# A nanobody against methionine sulfoxide reductase MsrA

The surface this nanobody covers on peptide methionine sulfoxide reductase MsrA consists of two helical stretches and the loop following each. It mixes acidic side chains with nonpolar ones and exposed backbone. All structures and binding effects described here come from computational prediction, not from experiments.

Target: MDKARFAMGCFWGSEAAFRHLPGVTATTVGYSGGSTVDPTYKQVCSNRTGHAETVEVEFDPGVVSYEKLLDVFWENHDPTTLDRQGPDVGSQYRSAIFYLTPAQEAAARASKQALETSGALHRPVVTTITPAAPFYRAEEYHQQYLEKNGMAACHMPSR

Starting nanobody: EVQLVESGGGLVQPGGSLRLSCAASGRTDSIRYTGWFRQAPGQEREFVALIRAAIGLTDYSDSAKGRFTISRDNAKNTVYLQMNSLKPEDTGVYFCAAATSLTKGYEYWGQGTQVTVSS

This is the structural model for those sequences.
Amino acid sequence: MDKARFAMGCFWGSEAAFRHLPGVTATTVGYSGGSTVDPTYKQVCSNRTGHAETVEVEFDPGVVSYEKLLDVFWENHDPTTLDRQGPDVGSQYRSAIFYLTPAQEAAARASKQALETSGALHRPVVTTITPAAPFYRAEEYHQQYLEKNGMAACHMPSR
Amino acid sequence: EVQLVESGGGLVQPGGSLRLSCAASGRTDSIRYTGWFRQAPGQEREFVALIRAAIGLTDYSDSAKGRFTISRDNAKNTVYLQMNSLKPEDTGVYFCAAATSLTKGYEYWGQGTQVTVSS
């Protein structure tokens, strides 16, 4: 089993985008990319920790590729808005890829370049591609939040 | 495989309005974004508007912004282009196109619908 980490706005929707994809064996939402250890949701919401809301995806690479996970990542958020995702403003909602291996870095950079040249977007892609930092699991009530609450929403529309 | 059929074109006076439809059939759940393009005689095809399937994000060319609105009805698998304040330079064949990945270009094209704006 391999792991992948993505920040793409509110992590409730981020988890929903991956959780039932064939080959995904687990999803966990949490915080990563900031400077504090073991942050709480309230601390992250202060925008003083530097952490992004992040989904960690555990997957079977024999069933689903990291490149396919990148496609799902791009398809399910707006990667052109610096430090925001729709109405959610703050660095905690930024678009980021936290790569765990050199192969993931190469795939992420190639995928970002393909997106920039495809014609699907008319604004610059602001997604950062950085090495994985510690991942801090969010509070239990955040895990599978949309599924537990019977909600269908994945990501907020861009305005 | 995805098939796209445009409708709603016609002859209209300057300042008028038209609503174009792009009905999708086949594997419509594979569509990730849909765009409208137009082509005047002797000109290259140009981008007009797009809508992303999953998040509903829209974008427009400079010439369309403020006058045209792209929207989607998921229940009908149909994408619309509402065109207001039409000008003679909007004349052309309008095509819808769809892609199955944001990292691919448009893969599926309709046959087009004629829009003519003249007095």

Residues are numbered sequentially along each chain, without an antibody numbering scheme. Each step is compared with the parent sequence, meaning the best design up to that point.

## The Asp78 loop and the Ala114 helix

The first step is Leu57→Phe in the binder's CDR2, where leucine rests against target Asp78. Computed binding goes down, and leucine stays. Phenylalanine reaches the same aspartate and nothing more, so its ring may add bulk at a polar site with no return.

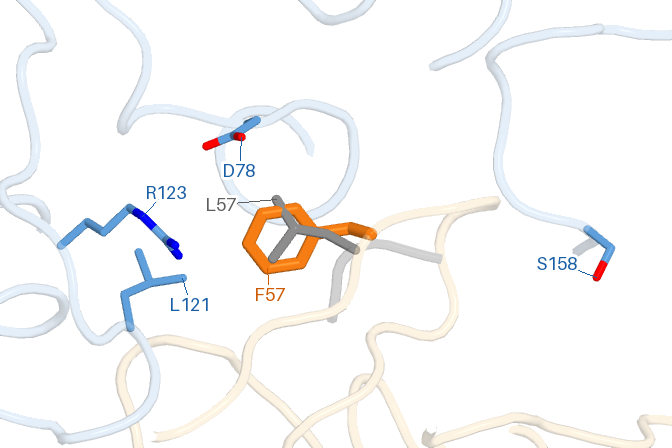
Leu57→Phe near target Asp78, Leu121 and Arg123, with the old side chain gray, the new one orange and target residues blue. Only one of the repeated predictions is pictured each time, with dashes for its possible hydrogen bonds; a bond that most other predictions lack is treated as absent in the text.

Thr103→Leu changes a CDR3 residue lying on target Ala114 and Leu115. The mutation is predicted to stabilize the complex and enters the parent sequence. Leucine keeps both contacts and adds target Trp74 and Ser111, probably covering more nonpolar surface between the helices in this setting.

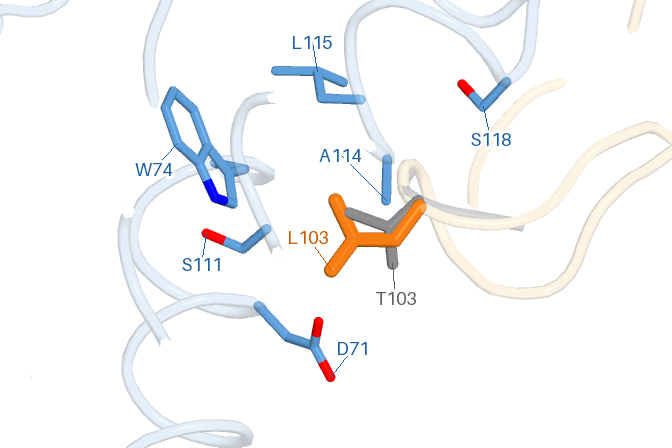
Thr103→Leu beside target Trp74, Ser111, Ala114 and Leu115.

## CDR2 and the backbone of the target loops

Leu50→Ile alters a CDR2 side chain that meets target Ala120. Computed binding is essentially unchanged, so leucine remains. Isoleucine makes the same contact, as suits a similarly sized hydrophobic residue. Binder Asp59 loses a hydrogen bond to the target His122 backbone, at no evident cost.

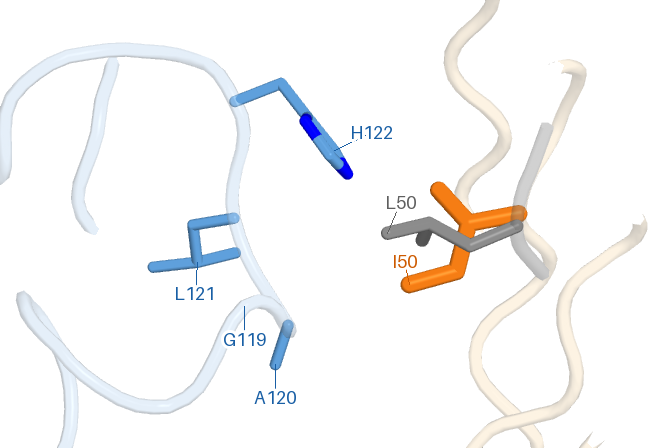
Leu50→Ile alongside target Ala120, Leu121 and His122.

The next step pairs Arg52→Leu in CDR2 with Lys104→Asn in CDR3. The arginine hydrogen-bonds to the backbone of target Trp74, Glu75 and His77, while the lysine only grazes Ser118. The pair is computed to be strongly unfavorable and is dropped. No reliable bound arrangement emerges. Placing a nonpolar leucine against polar backbone is a plausible cause, but the two mutations are not separated.

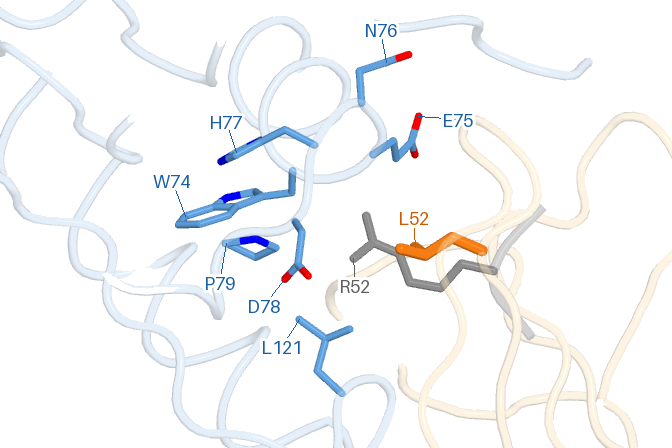
Arg52→Leu facing target Trp74, Glu75 and His77.

## CDR3 around Ser118

Lys104→Thr and Gly105→Leu replace two binder residues that merely brush target Ser118. The variant performs about like the parent sequence in silico and is not kept. Leu105 settles against Ser118, Thr104 skims Ser118 and Gly119, and binder Tyr33 and Tyr106 gain hydrogen bonds to the Gly119 backbone. These additions may be too exposed to solvent to matter.

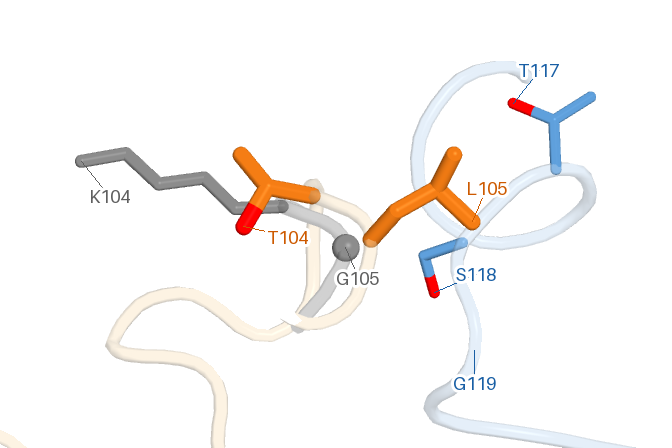
Lys104→Thr and Gly105→Leu near target Thr117, Ser118 and Gly119.

Leu103→Ala comes with Lys104→Arg. The leucine spans target Trp74, Ser111, Ala114 and Leu115, whereas the lysine has only its faint Ser118 contact. Computed binding goes down sharply, and both are discarded. Alanine reaches just Ala114, and arginine stays peripheral. Binder Leu102 picks up target Leu115, but Arg32, Leu50 and Asp59 each lose an interaction. Uncovering the helical patch is a likely contributor, though the arginine's share is unknown.

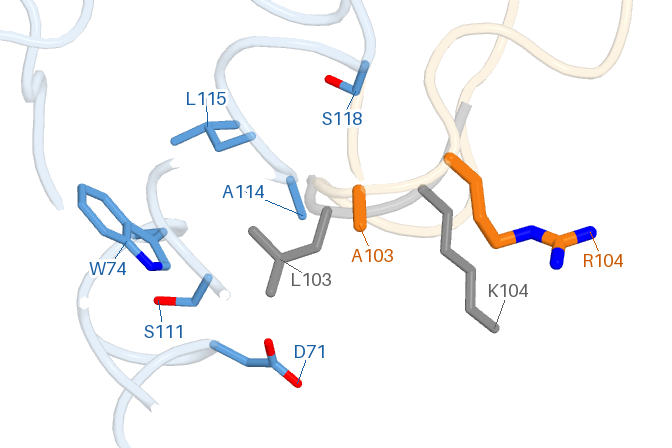
Leu103→Ala and Lys104→Arg with target Trp74, Ala114, Leu115 and Ser118.

## Arg123 and the patch beside Trp74

Asp59→Pro in CDR2 is combined with Tyr106→Arg in CDR3. The aspartate forms a salt bridge with target Arg123, lies against His122 and hydrogen-bonds to its backbone; the tyrosine hardly reaches Gly119. Together they are predicted to destabilize the complex severely and are rejected. The model cannot place the binder with confidence. Proline removes the negative charge and constrains the backbone, which could explain this, although Arg106 may contribute.

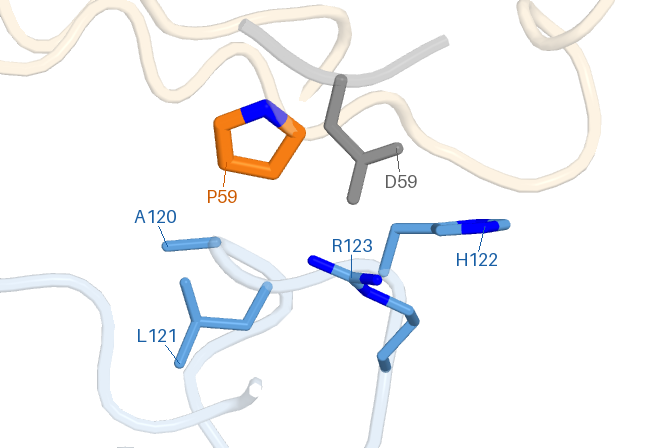
Asp59→Pro opposite target His122 and Arg123.

Leu57→Glu and Leu102→Met follow. Binder Leu57 touches target Asp78, while Leu102 in CDR3 sits on Trp74, Glu75 and Ala120 and makes a backbone hydrogen bond to Ser118. The combination is computed to be neutral, leaving the parent sequence as it is. Methionine preserves those interactions and extends to target Leu115 and Leu121. Glutamate gains a salt bridge with Arg123 but lies close to the like-charged Asp78, so attraction and repulsion may cancel.

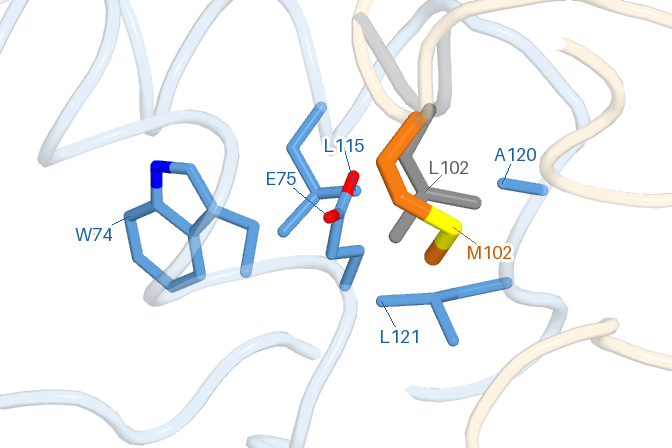
Leu102→Met among target Trp74, Glu75, Leu115, Ala120 and Leu121.

Arg32→Phe in CDR1 accompanies Leu102→Thr. The arginine lies along target Glu75 and forms a salt bridge with it, and the leucine covers Trp74, Glu75 and Ala120. This variant underperforms badly in silico and is set aside. Its docking is too uncertain to assign contacts. Losing the charge pair, shortening a central hydrophobic side chain, or both could be responsible.

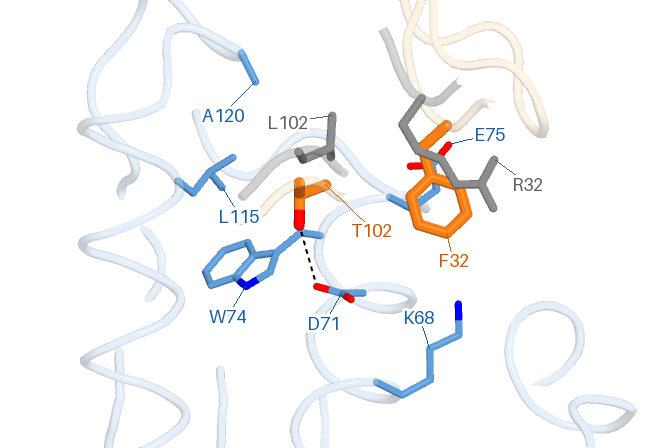
Arg32→Phe and Leu102→Thr near target Trp74, Glu75, Leu115 and Ala120.

## The acidic helix at Asp71 and Glu75

Ser101→Lys lengthens a CDR3 residue that scarcely meets target Asp71. Computed binding goes down, so serine is retained. Lysine does form a salt bridge with Asp71, but binder Leu50 loses target Ala120 and Asp59 loses its hydrogen bond to His122. An exposed charge pair may be worth too little to offset a shift in the overall fit.

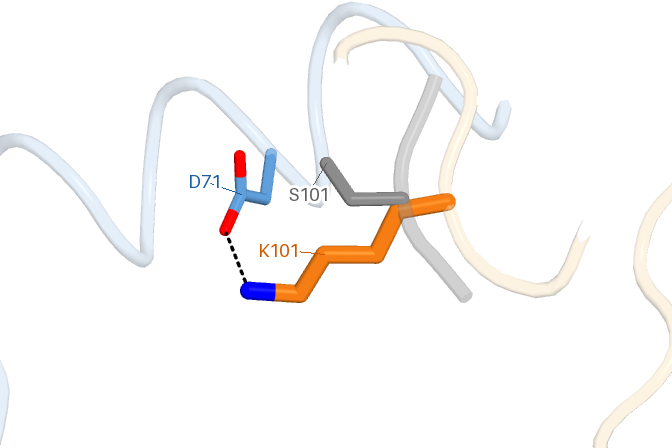
Ser101→Lys next to target Asp71.

Arg52→Asn is tried with Ser101→Gln, changing the binder's link to the Trp74, Glu75 and His77 backbone and its marginal contact with Asp71. The design outperforms the parent sequence in silico and replaces it. Asn52 only grazes target Glu75, and Gln101 has no stable partner. Binder Tyr33 and Leu50 move from target Ala120 to Leu121, while Asp59 gives up its His122 hydrogen bond and lies more closely against Arg123. The binder may sit better on that loop, though neither mutation can be credited alone. The arginine's hydrogen bonds are evidently dispensable here.

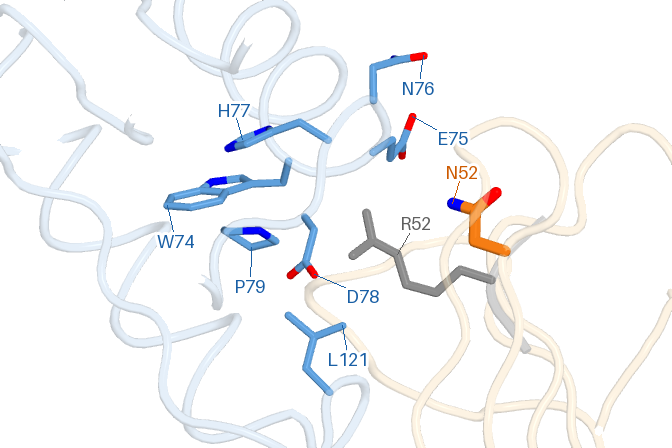
Arg52→Asn by target Trp74, Glu75 and His77.

Arg32→Thr and Leu103→Tyr alter the binder's salt bridge to target Glu75 and a side chain now touching Trp74, Ser111 and Ala114. The pair is computed to be unfavorable and is not adopted. Threonine still touches Glu75 but cannot pair with its charge, tyrosine contacts only Ala114, and binder Tyr106 loses Gly119. Either the missing charge or a poorly fitting ring could account for the decline.

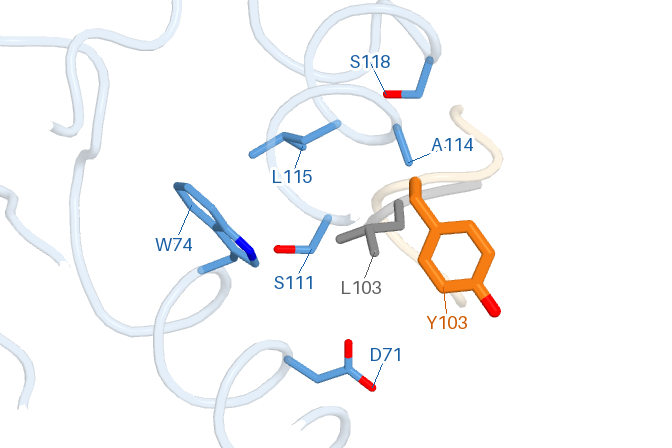
Leu103→Tyr beside target Trp74, Ser111 and Ala114.

## The Leu121 loop and the helical face

Asp59→Tyr, on its own, replaces the binder residue that contacts target His122 and pairs with Arg123. Computed binding goes down steeply, and aspartate stays. Tyrosine hydrogen-bonds to target Asp78 and Thr80 and lies against Asp78, Leu121 and Arg123, while binder Phe37 gains His122 and Tyr106 loses Gly119. The new contacts apparently cannot replace a small acidic residue opposite Arg123, consistent with the proline variant.

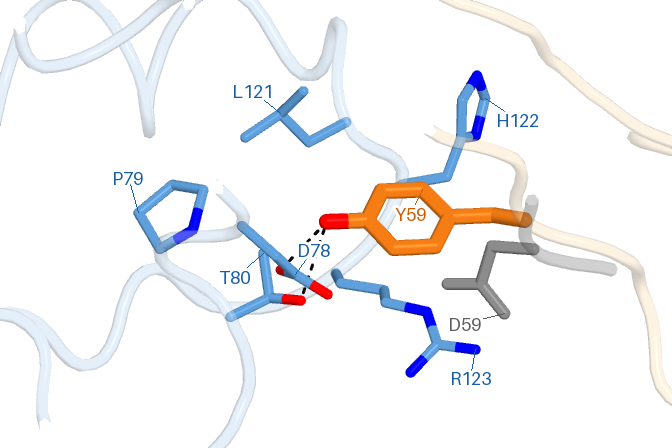
Asp59→Tyr among target Asp78, Thr80, Leu121, His122 and Arg123.

Gln101→Lys changes a binder residue with no lasting target contact. Computed binding holds level, and glutamine is kept. Lysine finds no steady partner either, so it again brings no benefit, this time without the Asp71 salt bridge.

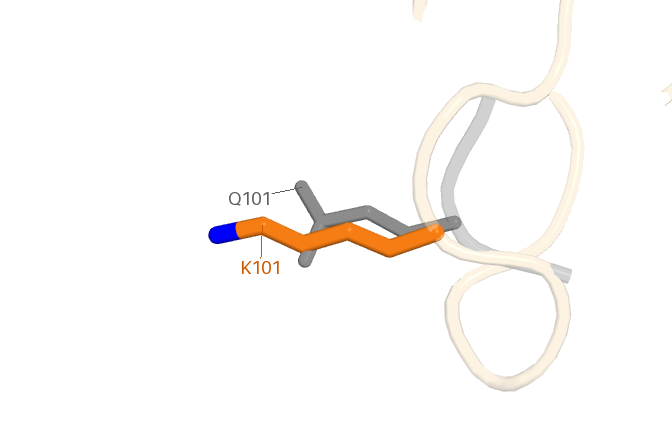
Gln101→Lys, with no target residue near enough to be drawn.

Tyr33→Ile in CDR1 is paired with Leu103→Thr. The tyrosine rests on target Leu121, and the leucine on Trp74, Ser111 and Ala114. The pair is predicted to stabilize the complex and is carried forward. Ile33 only skims target Ala120 and Leu121, Thr103 lies on Ala114 and Leu115, and binder Gln101 now touches and hydrogen-bonds to Asp71. Smaller side chains may let the binder settle differently. Since leucine beat threonine earlier, either Ile33 drives the gain or the preference at 103 depends on its surroundings.

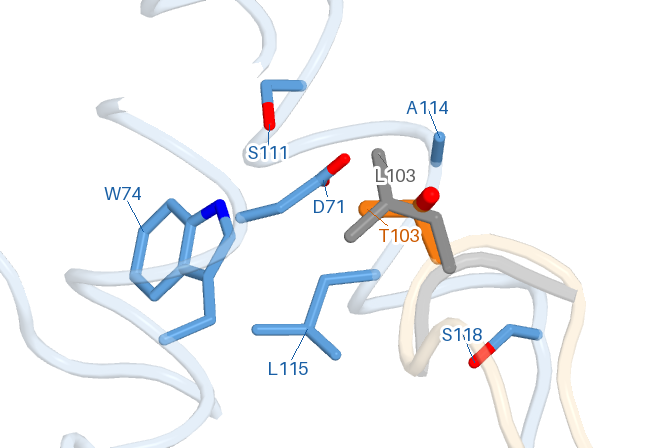
Leu103→Thr with target Trp74, Ser111, Ala114 and Leu115.

## The whole interface

That step yields the best design overall, with a confidently modelled interface and computed binding far above the start. Its net mutations are Tyr33→Ile, Arg52→Asn and Ser101→Gln.

Final nanobody: EVQLVESGGGLVQPGGSLRLSCAASGRTDSIRITGWFRQAPGQEREFVALINAAIGLTDYSDSAKGRFTISRDNAKNTVYLQMNSLKPEDTGVYFCAAATQLTKGYEYWGQGTQVTVSS

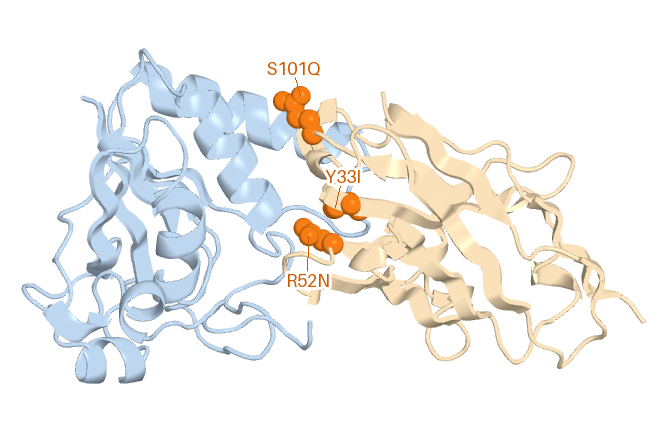
The final complex, with the target pale blue, the binder pale orange and side chains that differ from the start as orange spheres.

The predictions favor a nonpolar center flanked by charge pairs. Binder position 102 suits leucine, or possibly methionine, over target Trp74, Leu115 and Ala120. Position 103 suits leucine or threonine against the Ala114 helix, depending on context. Binder Leu50 covers target Leu121, and framework Phe47 meets His122. On the flanks, Asp59 opposite target Arg123 has the clearest support, while the case for Arg32 opposite Glu75 rests on paired mutations.

Neutral amides fit at binder positions 52 and 101, finally hydrogen-bonding to the target's Glu75 backbone and to Asp71, and the smaller isoleucine is accommodated at 33. The predictions argue against aromatic rings at 57 and 59 and show no advantage for lysine at 101. Less directly, they disfavor leucine at 52, threonine at 102, and alanine or tyrosine at 103. Extra contacts around target Ser118 and Gly119 alone bring no computed gain.